# Editing an antibody Fv against a HEPN domain-containing protein

The target, a HEPN domain-containing protein from unclassified Bacteroidota: MKEVRPQEWIEIAYSRLEDAQFLLVDERVRTGTAQVYFAVYYACRALLEEEDFYFERHASVTGNVGRVTRYRERLDTSFPTAMQYRREQCDYELFAPDPDDADRWCRKAERFIERAETLL

The starting Fv, whose residues are marked VH or VL and numbered sequentially along each chain: VH: QVQLQQSGAELVKPGASVKISCKASGYNFTMYSINWVKQRPGKGLEWIGQISSRSGYTNYNGKFKGKATLTADKSSSTAYMQFSSLTSEDSAVYFCARSRALISAYFDYWGQGTTLTVSS VL: DIQMTQTTSSLSASLGDRVSISCRASQDISKYLNWYQQKPDGTVKLLIHYADTLASGVPSRFSGSGFGTDYSLTITNLEQEDIATYFCQQDRSAPFTFGAGTKLEIK

The predicted pose of the binder on its target:
Amino acid sequence: MKEVRPQEWIEIAYSRLEDAQFLLVDERVRTGTAQVYFAVYYACRALLEEEDFYFERHASVTGNVGRVTRYRERLDTSFPTAMQYRREQCDYELFAPDPDDADRWCRKAERFIERAETLL
Amino acid sequence: QVQLQQSGAELVKPGASVKISCKASGYNFTMYSINWVKQRPGKGLEWIGQISSRSGYTNYNGKFKGKATLTADKSSSTAYMQFSSLTSEDSAVYFCARSRALISAYFDYWGQGTTLTVSS
Amino acid sequence: DIQMTQTTSSLSASLGDRVSISCRASQDISKYLNWYQQKPDGTVKLLIHYADTLASGVPSRFSGSGFGTDYSLTITNLEQEDIATYFCQQDRSAPFTFGAGTKLEIK
């Protein structure tokens, strides 16, 4: 079984965040938004695995962070599921989000990942 | 212990080029960005630009485009800033500073500074 | 470009005092505001990021506050080692700009 430590998931989260930043600067808002979602997803995976919770499906990863009390008290645990919805909209729609919204989500994602790292 | 060690003071003539180094230690160089900041007496601090140590992506203050070139060498954990066509206005102390990501530009560790004097 | 203004260029206070240093942005920066300390020997360190988050290793007598365009750094129980110049900086959008600095002296 592949073993990835929670801090290694955080490093992957930051790598995805950098990809999002590149794409948003290049005005590729749909793809950039998807990378913001993945950055948040990997931070959620780090948080859950720190508490010995393992999920195979993305929705279970993003949806269960708020069930851990200390995460719910210290993070915006509704943000991961919001980003999952926004990524799904980008995947199934020809419509791209407003660039200002995507920038704001990227900023929220960065702060979310920073706070998640402090909880590991 | 995170440390950014800069190359020594430079005295150069107008029109010359100079390359200032910033050697990183105590952390994973490829997971952060290096930023460069100019300080002239009485002029405060000016952000020159940043380079991602992971991808080599750069972002410049438009004031310094064409003047400064940022590079990074993963194998030596060293970032470089090269100036061309130096004038007396380039005389300053130059700092390198680390940030976690590109759009989050708060600088948690700074180099000691490199004094550049451009004199005829 | 977002302009950062520190209207007080220098400030004198006594040991043990409480002081506040103000910083204003030319537009809403949504708490993307950082504070740095530059000692007389030129060394620079981060004190506060995201308006009010204390950086690692910084004493709790430093605190930050603000929102929108108006921010402040507060130092309580001033100590001799607090002699420094204090800069604000926004990281809401590039180019990331700094205030002109506020020099703190202790009488």

All structures and binding changes here are computed predictions, not laboratory measurements.

## Variant 1

In CDR-H3, VH S104 hydrogen-bonds to and rests against the target's E110. What does VH S104P do?

Result: Predicted binding is improved, and this variant becomes the incumbent, the design to beat. Proline stays against E110 but cannot donate the hydrogen bond. Its ring restricts the backbone, which may steady the loop enough to repay that loss.

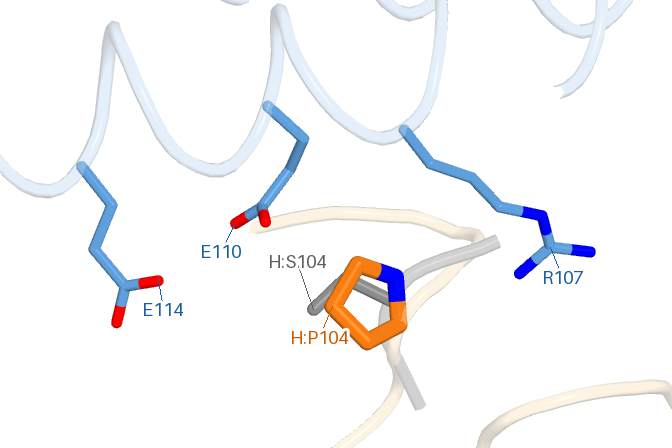
VH S104P, with the old side chain gray, the new one orange and target residues R107, E110 and E114 blue. Throughout, dashed lines are the polar contacts of just the one model drawn; a bond that most other predictions lack is treated as absent in the text.

## Variant 2

VH R100 lies against target Y14 and forms a salt bridge with E117, while VH Y106 touches and hydrogen-bonds to E114. How do the CDR-H3 edits VH R100H and VH Y106W fare?

Result: Predicted binding is sharply reduced, with no reliable placement on the target. Histidine is shorter than arginine and mostly neutral, and tryptophan lacks tyrosine's hydroxyl, so either could weaken the hold on these glutamates.

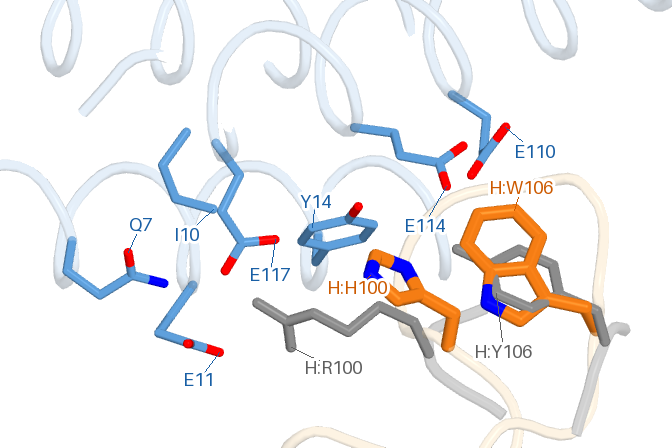
VH R100H and VH Y106W laid onto the earlier pose, near target Y14, E114 and E117.

## Variant 3

VH S52 in CDR-H2 hydrogen-bonds to target E18, and VL Y32 in CDR-L1 only grazes R107 and R111. What follows from VH S52D with VL Y32M?

Result: Predicted binding is greatly reduced, and the docking is uncertain. Aspartate would put a negative charge beside E18, a plausible source of repulsion, though the methionine may also contribute.

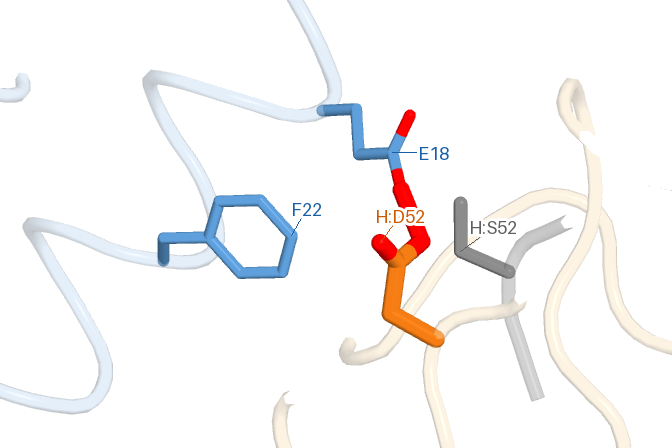
VH S52D beside target E18 and F22.

## Variant 4

VL R92 in CDR-L3 lies against the target's like-charged R107 and bonds to it through the backbone. What if VL R92K accompanies VH S52A, an edit to E18's hydrogen-bond partner?

Result: The pair leaves predicted binding much reduced. Lysine keeps the backbone bond and forms a salt bridge with target D100, while alanine merely touches E18. The missing serine hydroxyl may matter, but the two effects cannot be separated.

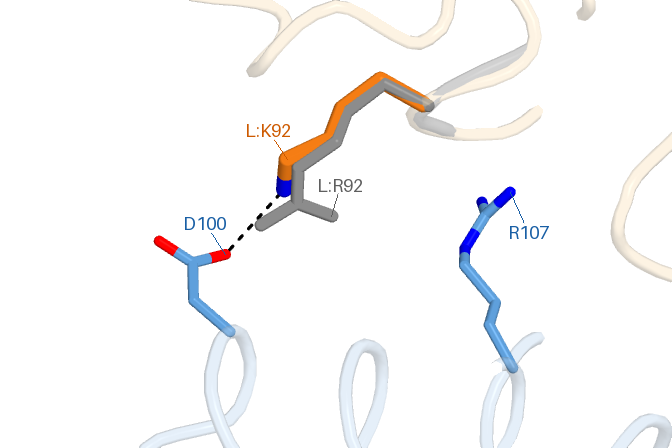
VL R92K near target D100 and R107, with the old binder laid onto the new pose.

## Variant 5

VH R54 in CDR-H2 hydrogen-bonds to target S15 and forms salt bridges with E18 and D19. VL Y50 in CDR-L2 rests on R111. How does VH R54I with VL Y50E compare?

Result: Predicted binding is strongly reduced. Isoleucine touches Y14, S15 and E18, and the glutamate pairs with R111, but VH Y106 loses E114. One new salt bridge apparently cannot replace the polar network around the arginine.

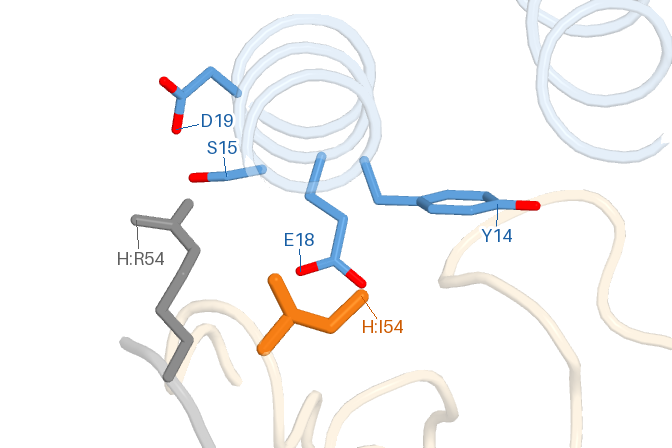
VH R54I among target Y14, S15, E18 and D19.

## Variant 6

VH L102 in CDR-H3 sits against target E18 and F22, while VL S93 in CDR-L3 just brushes R107. What comes of two aromatic edits, VH L102F and VL S93Y?

Result: Predicted binding is improved, and both edits join VH P104 in the incumbent. Phenylalanine keeps E18 but loses F22, and tyrosine still only brushes R107. Nearby, VH A101 meets Y14, VH I103 meets Q21 and VL Y32 meets R107. The benefit may come from better seating of these neighbours, with neither edit singled out.

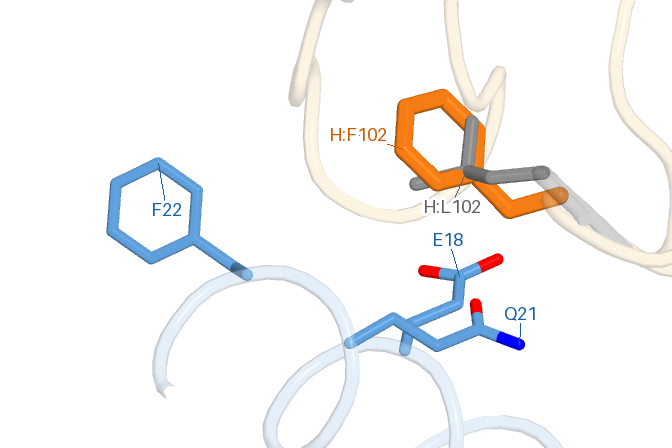
VH L102F near target E18, Q21 and F22.

## Variant 7

The small VH A101 in CDR-H3 touches target Y14. What happens with VH A101F alone?

Result: Predicted binding is reduced by a wide margin. The ring reaches Y14, L17 and E110, but VH S55 loses its bond to E18, VH R100 its salt bridge with E11 and VH I103 its packing on Q21. This version of the loop may accommodate the bulk only by disturbing other contacts.

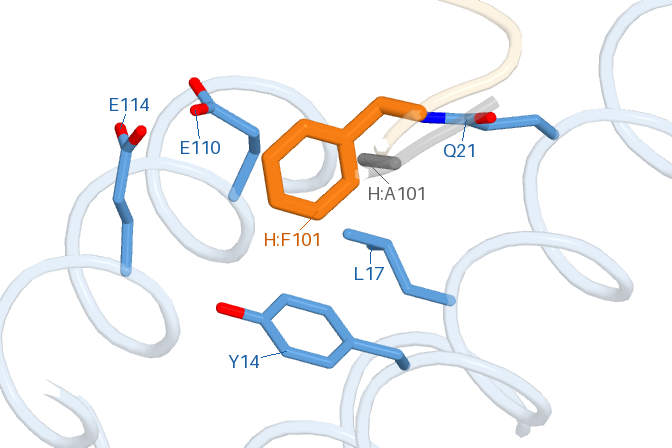
VH A101F with target Y14, L17, Q21, E110 and E114.

## Variant 8

VH R54 touches target S15 and pairs with E18, which VH F102 also touches. What is the effect of VH R54Y with the reversion VH F102L?

Result: Predicted binding is greatly reduced, and no dependable pose emerges. Tyrosine cannot balance E18's charge, and the reversion undoes part of variant 6. Both could contribute.

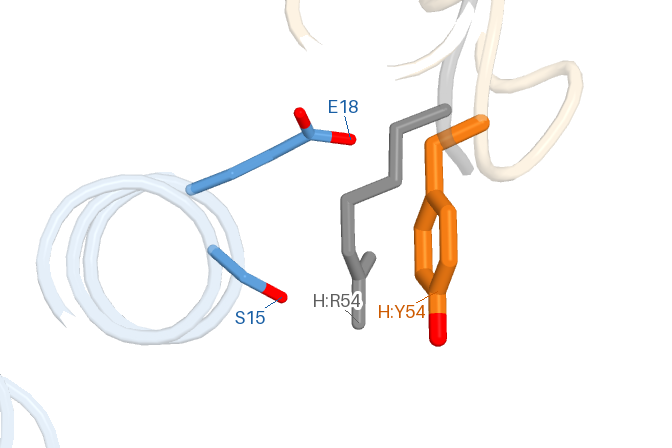
VH R54Y beside target S15 and E18.

## Variant 9

VH S55 in CDR-H2 hydrogen-bonds to target E18. VL R92 contacts R107 and forms a salt bridge with D103. How do VH S55H and VL R92W perform?

Result: Here predicted binding is reduced. Histidine bonds to D19 instead of E18, and tryptophan keeps the R107 contacts without the salt bridge. Removing the like charge beside R107 seems not to make up for the lost pairings.

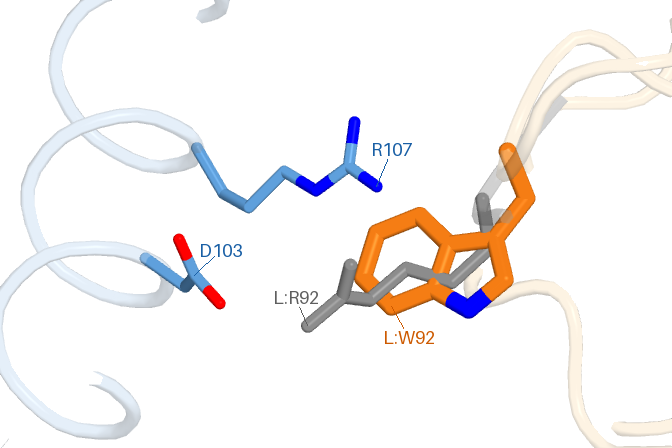
VL R92W near target D103 and R107.

## Variant 10

VL Y32 now rests on target R107 and hydrogen-bonds to R111, while VH R54 holds S15 and E18. What does VH R54A with VL Y32D do?

Result: Predicted binding is steeply reduced. Aspartate forms a salt bridge with R107, but alanine makes no lasting contact. As in variant 5, a new charge pair on VL fails to offset the losses, which probably include the arginine's grip on E18.

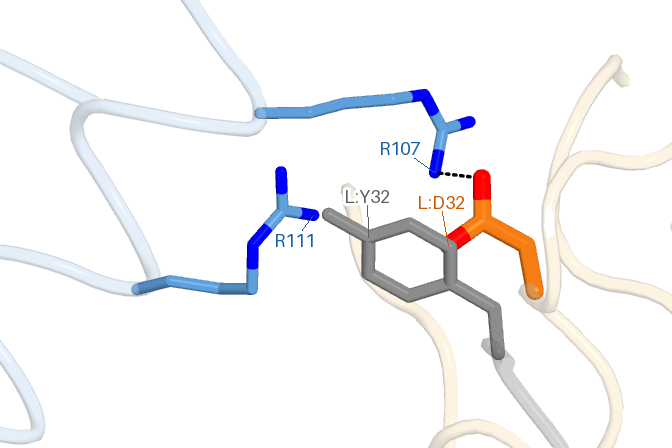
VL Y32D near target R107 and R111.

## Variant 11

VL Y50 lies against target R111 and hydrogen-bonds to it, while VL R92 engages D103 and R107. What happens when VL Y50E and VL R92K are combined?

Result: Predicted binding is far reduced, with no trustworthy pose to inspect. Each edit has already appeared in another unfavorable pair. The tyrosine ring and arginine's broad charged group may offer a fit that charge alone cannot.

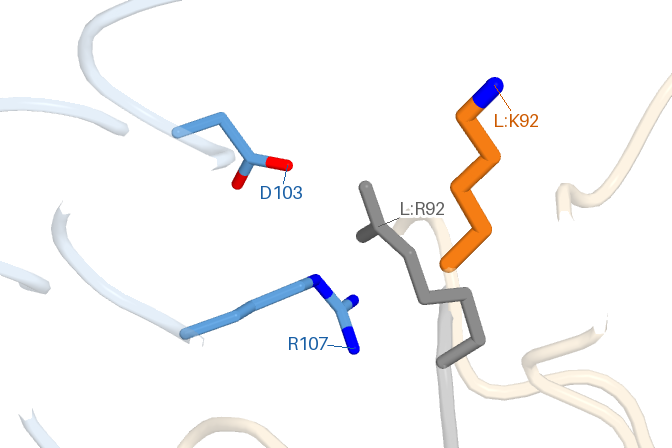
VL R92K beside target D103 and R107.

## Variant 12

VH I103 in CDR-H3 packs against target Q21 and bonds to it through the backbone, and VH Y106 hydrogen-bonds to E114. How do VH I103E and VH Y106S fare?

Result: Predicted binding is heavily reduced. The Fv shifts, serine has no stable contact, and glutamate keeps the backbone bond but sits close to target E110. Repulsion there is a likely cost, alongside the lost E114 bond and VH R54's broken salt bridge with E18.

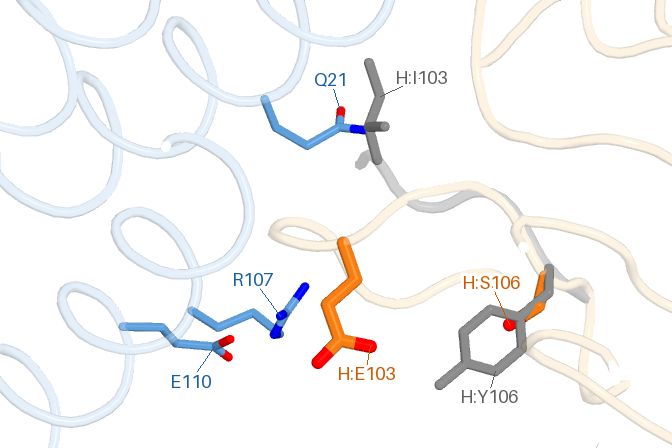
VH I103E and VH Y106S with target Q21, R107 and E110, the old binder laid onto the new pose.

## Variant 13

VH P104 rests against target E110. What does the reversion VH P104S do in the current incumbent?

Result: Predicted binding is reduced, although serine regains its hydrogen bond to E110. This agrees with variant 1: in these two backgrounds, proline's stiffness seems worth more than the bond.

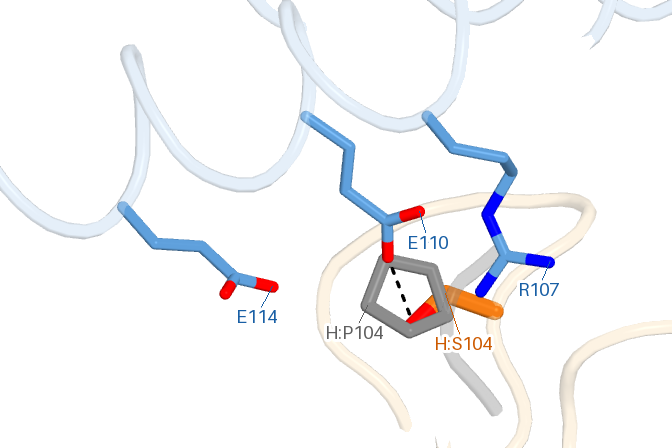
VH P104S near target R107, E110 and E114.

## Variant 14

In CDR-H2, VH R54 touches target S15 and pairs with E18, while VH Y57 covers E18 and F22 and hydrogen-bonds to D19. What follows from VH R54K with VH Y57R?

Result: Despite extra positive charge near an acidic patch, predicted binding is reduced. Lysine only hydrogen-bonds to S15, and the new arginine only touches F22. Neither forms a salt bridge, suggesting that geometry matters more than net charge.

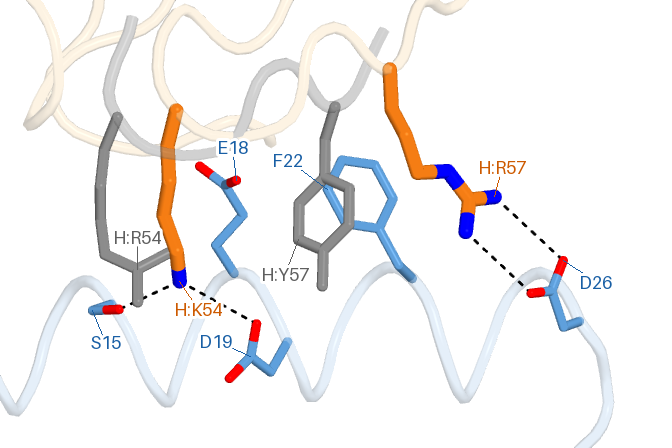
VH Y57R and VH R54K among target S15, E18, D19, F22 and D26.

## Variant 15

VH Y106 hydrogen-bonds to target E114. What does VH Y106R do on its own?

Result: Predicted binding is reduced. Arginine does form a salt bridge with E114, while VH A101 loses Y14. The contacts do not fully explain the decline, though pairing a flexible charged side chain costs both mobility and hydration.

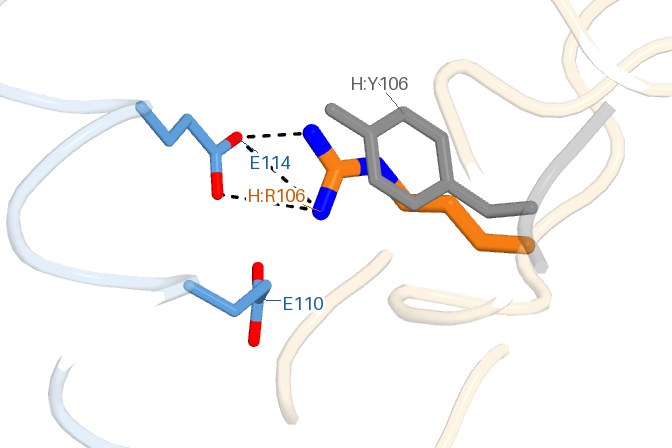
VH Y106R beside target E110 and E114.

## Variant 16

Both VH S55 and VH F102 meet target E18, by a hydrogen bond and by packing respectively. How does VH S55T with VH F102S compare?

Result: Predicted binding is markedly reduced. Threonine scarcely reaches E18, while serine touches F22 and makes a backbone bond to Q21. Losing both the ring's bulk and the E18 hydrogen bond probably loosens this region.

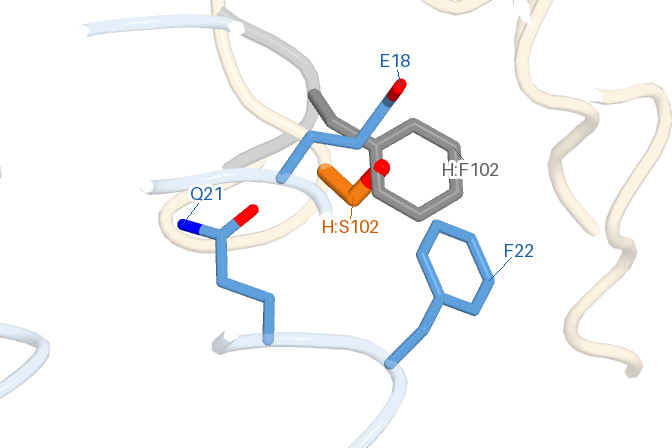
VH F102S near target E18, Q21 and F22.

## Variant 17

VH A101 touches target Y14, and VH P104 touches E110. What happens when VH A101F and VH P104S are made together?

Result: Predicted binding is improved, giving a new incumbent, although each edit alone is unfavorable in this same background (variants 7 and 13). The Fv shifts, and the ring packs against Y14, L17, E110 and E114. Serine hydrogen-bonds to R107 and E110, and its backbone also bonds to E110, while VH Y106 loses its bond to E114. Proline has no backbone NH and little freedom, so replacing it plausibly lets the loop settle around the ring.

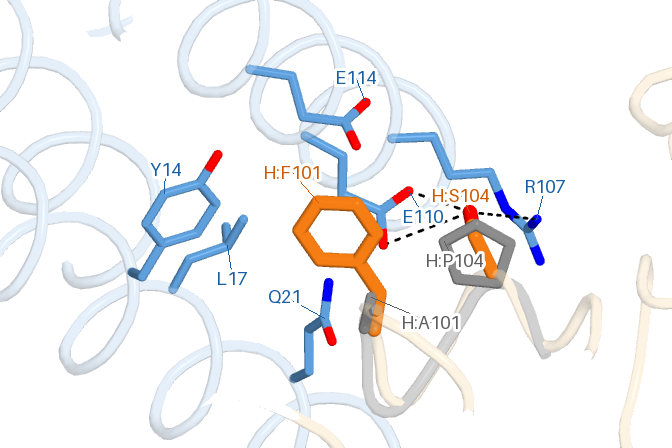
VH A101F and VH P104S with target Y14, L17, R107, E110 and E114, the old binder laid onto the new pose.

## The overall best design

Variant 17 is the best design, with a confidently modelled interface and predicted binding greatly improved over the start. It carries VH A101F, VH L102F and VL S93Y, with VH S104 restored.

Its sequence: VH: QVQLQQSGAELVKPGASVKISCKASGYNFTMYSINWVKQRPGKGLEWIGQISSRSGYTNYNGKFKGKATLTADKSSSTAYMQFSSLTSEDSAVYFCARSRFFISAYFDYWGQGTTLTVSS VL: DIQMTQTTSSLSASLGDRVSISCRASQDISKYLNWYQQKPDGTVKLLIHYADTLASGVPSRFSGSGFGTDYSLTITNLEQEDIATYFCQQDRYAPFTFGAGTKLEIK

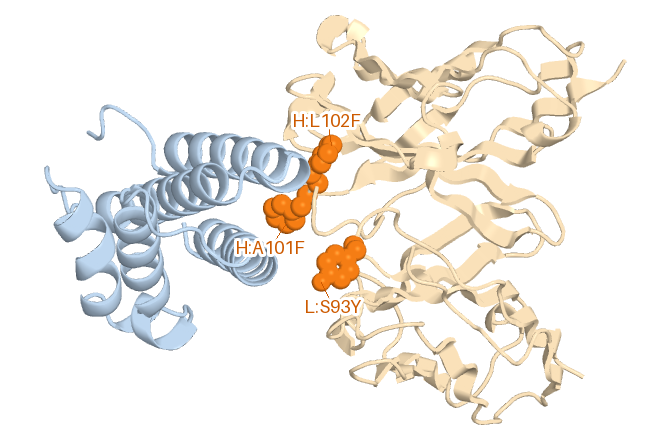
The final complex, with the target pale blue, the binder pale orange and side chains that differ from the start as orange spheres.

## What this target wants from a binder

The predictions favor a hydrophobic CDR-H3 laid against the target's helices. VH F101 covers Y14, L17 and the E110 and E114 side chains. VH F102 and VH I103 bond to Q21 through their backbones and pack against F22 and L24 respectively. Positions VH 101 and 104 need choosing together: proline is preferred at 104 when 101 is alanine, and serine when it is phenylalanine.

Around this core, the modelled interface favors well-placed polar groups. VH S52 offers a small hydroxyl to E18, VH R54 pairs with E18 and D19, and VH Y57 covers F22 and V25 while bonding to D26. VL R92 pairs with D100 and D103, VL Y93 bonds to D100, and VL Y32 rests on R107. Every variant replacing VH S52, VH R54 or VL R92 has reduced predicted binding, though always with a second edit present.

The predictions argue against acidic side chains near E18 or E110, and against trading interface tyrosines for charged residues simply to make a salt bridge. They also caution against discarding an edit after one test, since its value can depend on its neighbours in the loop.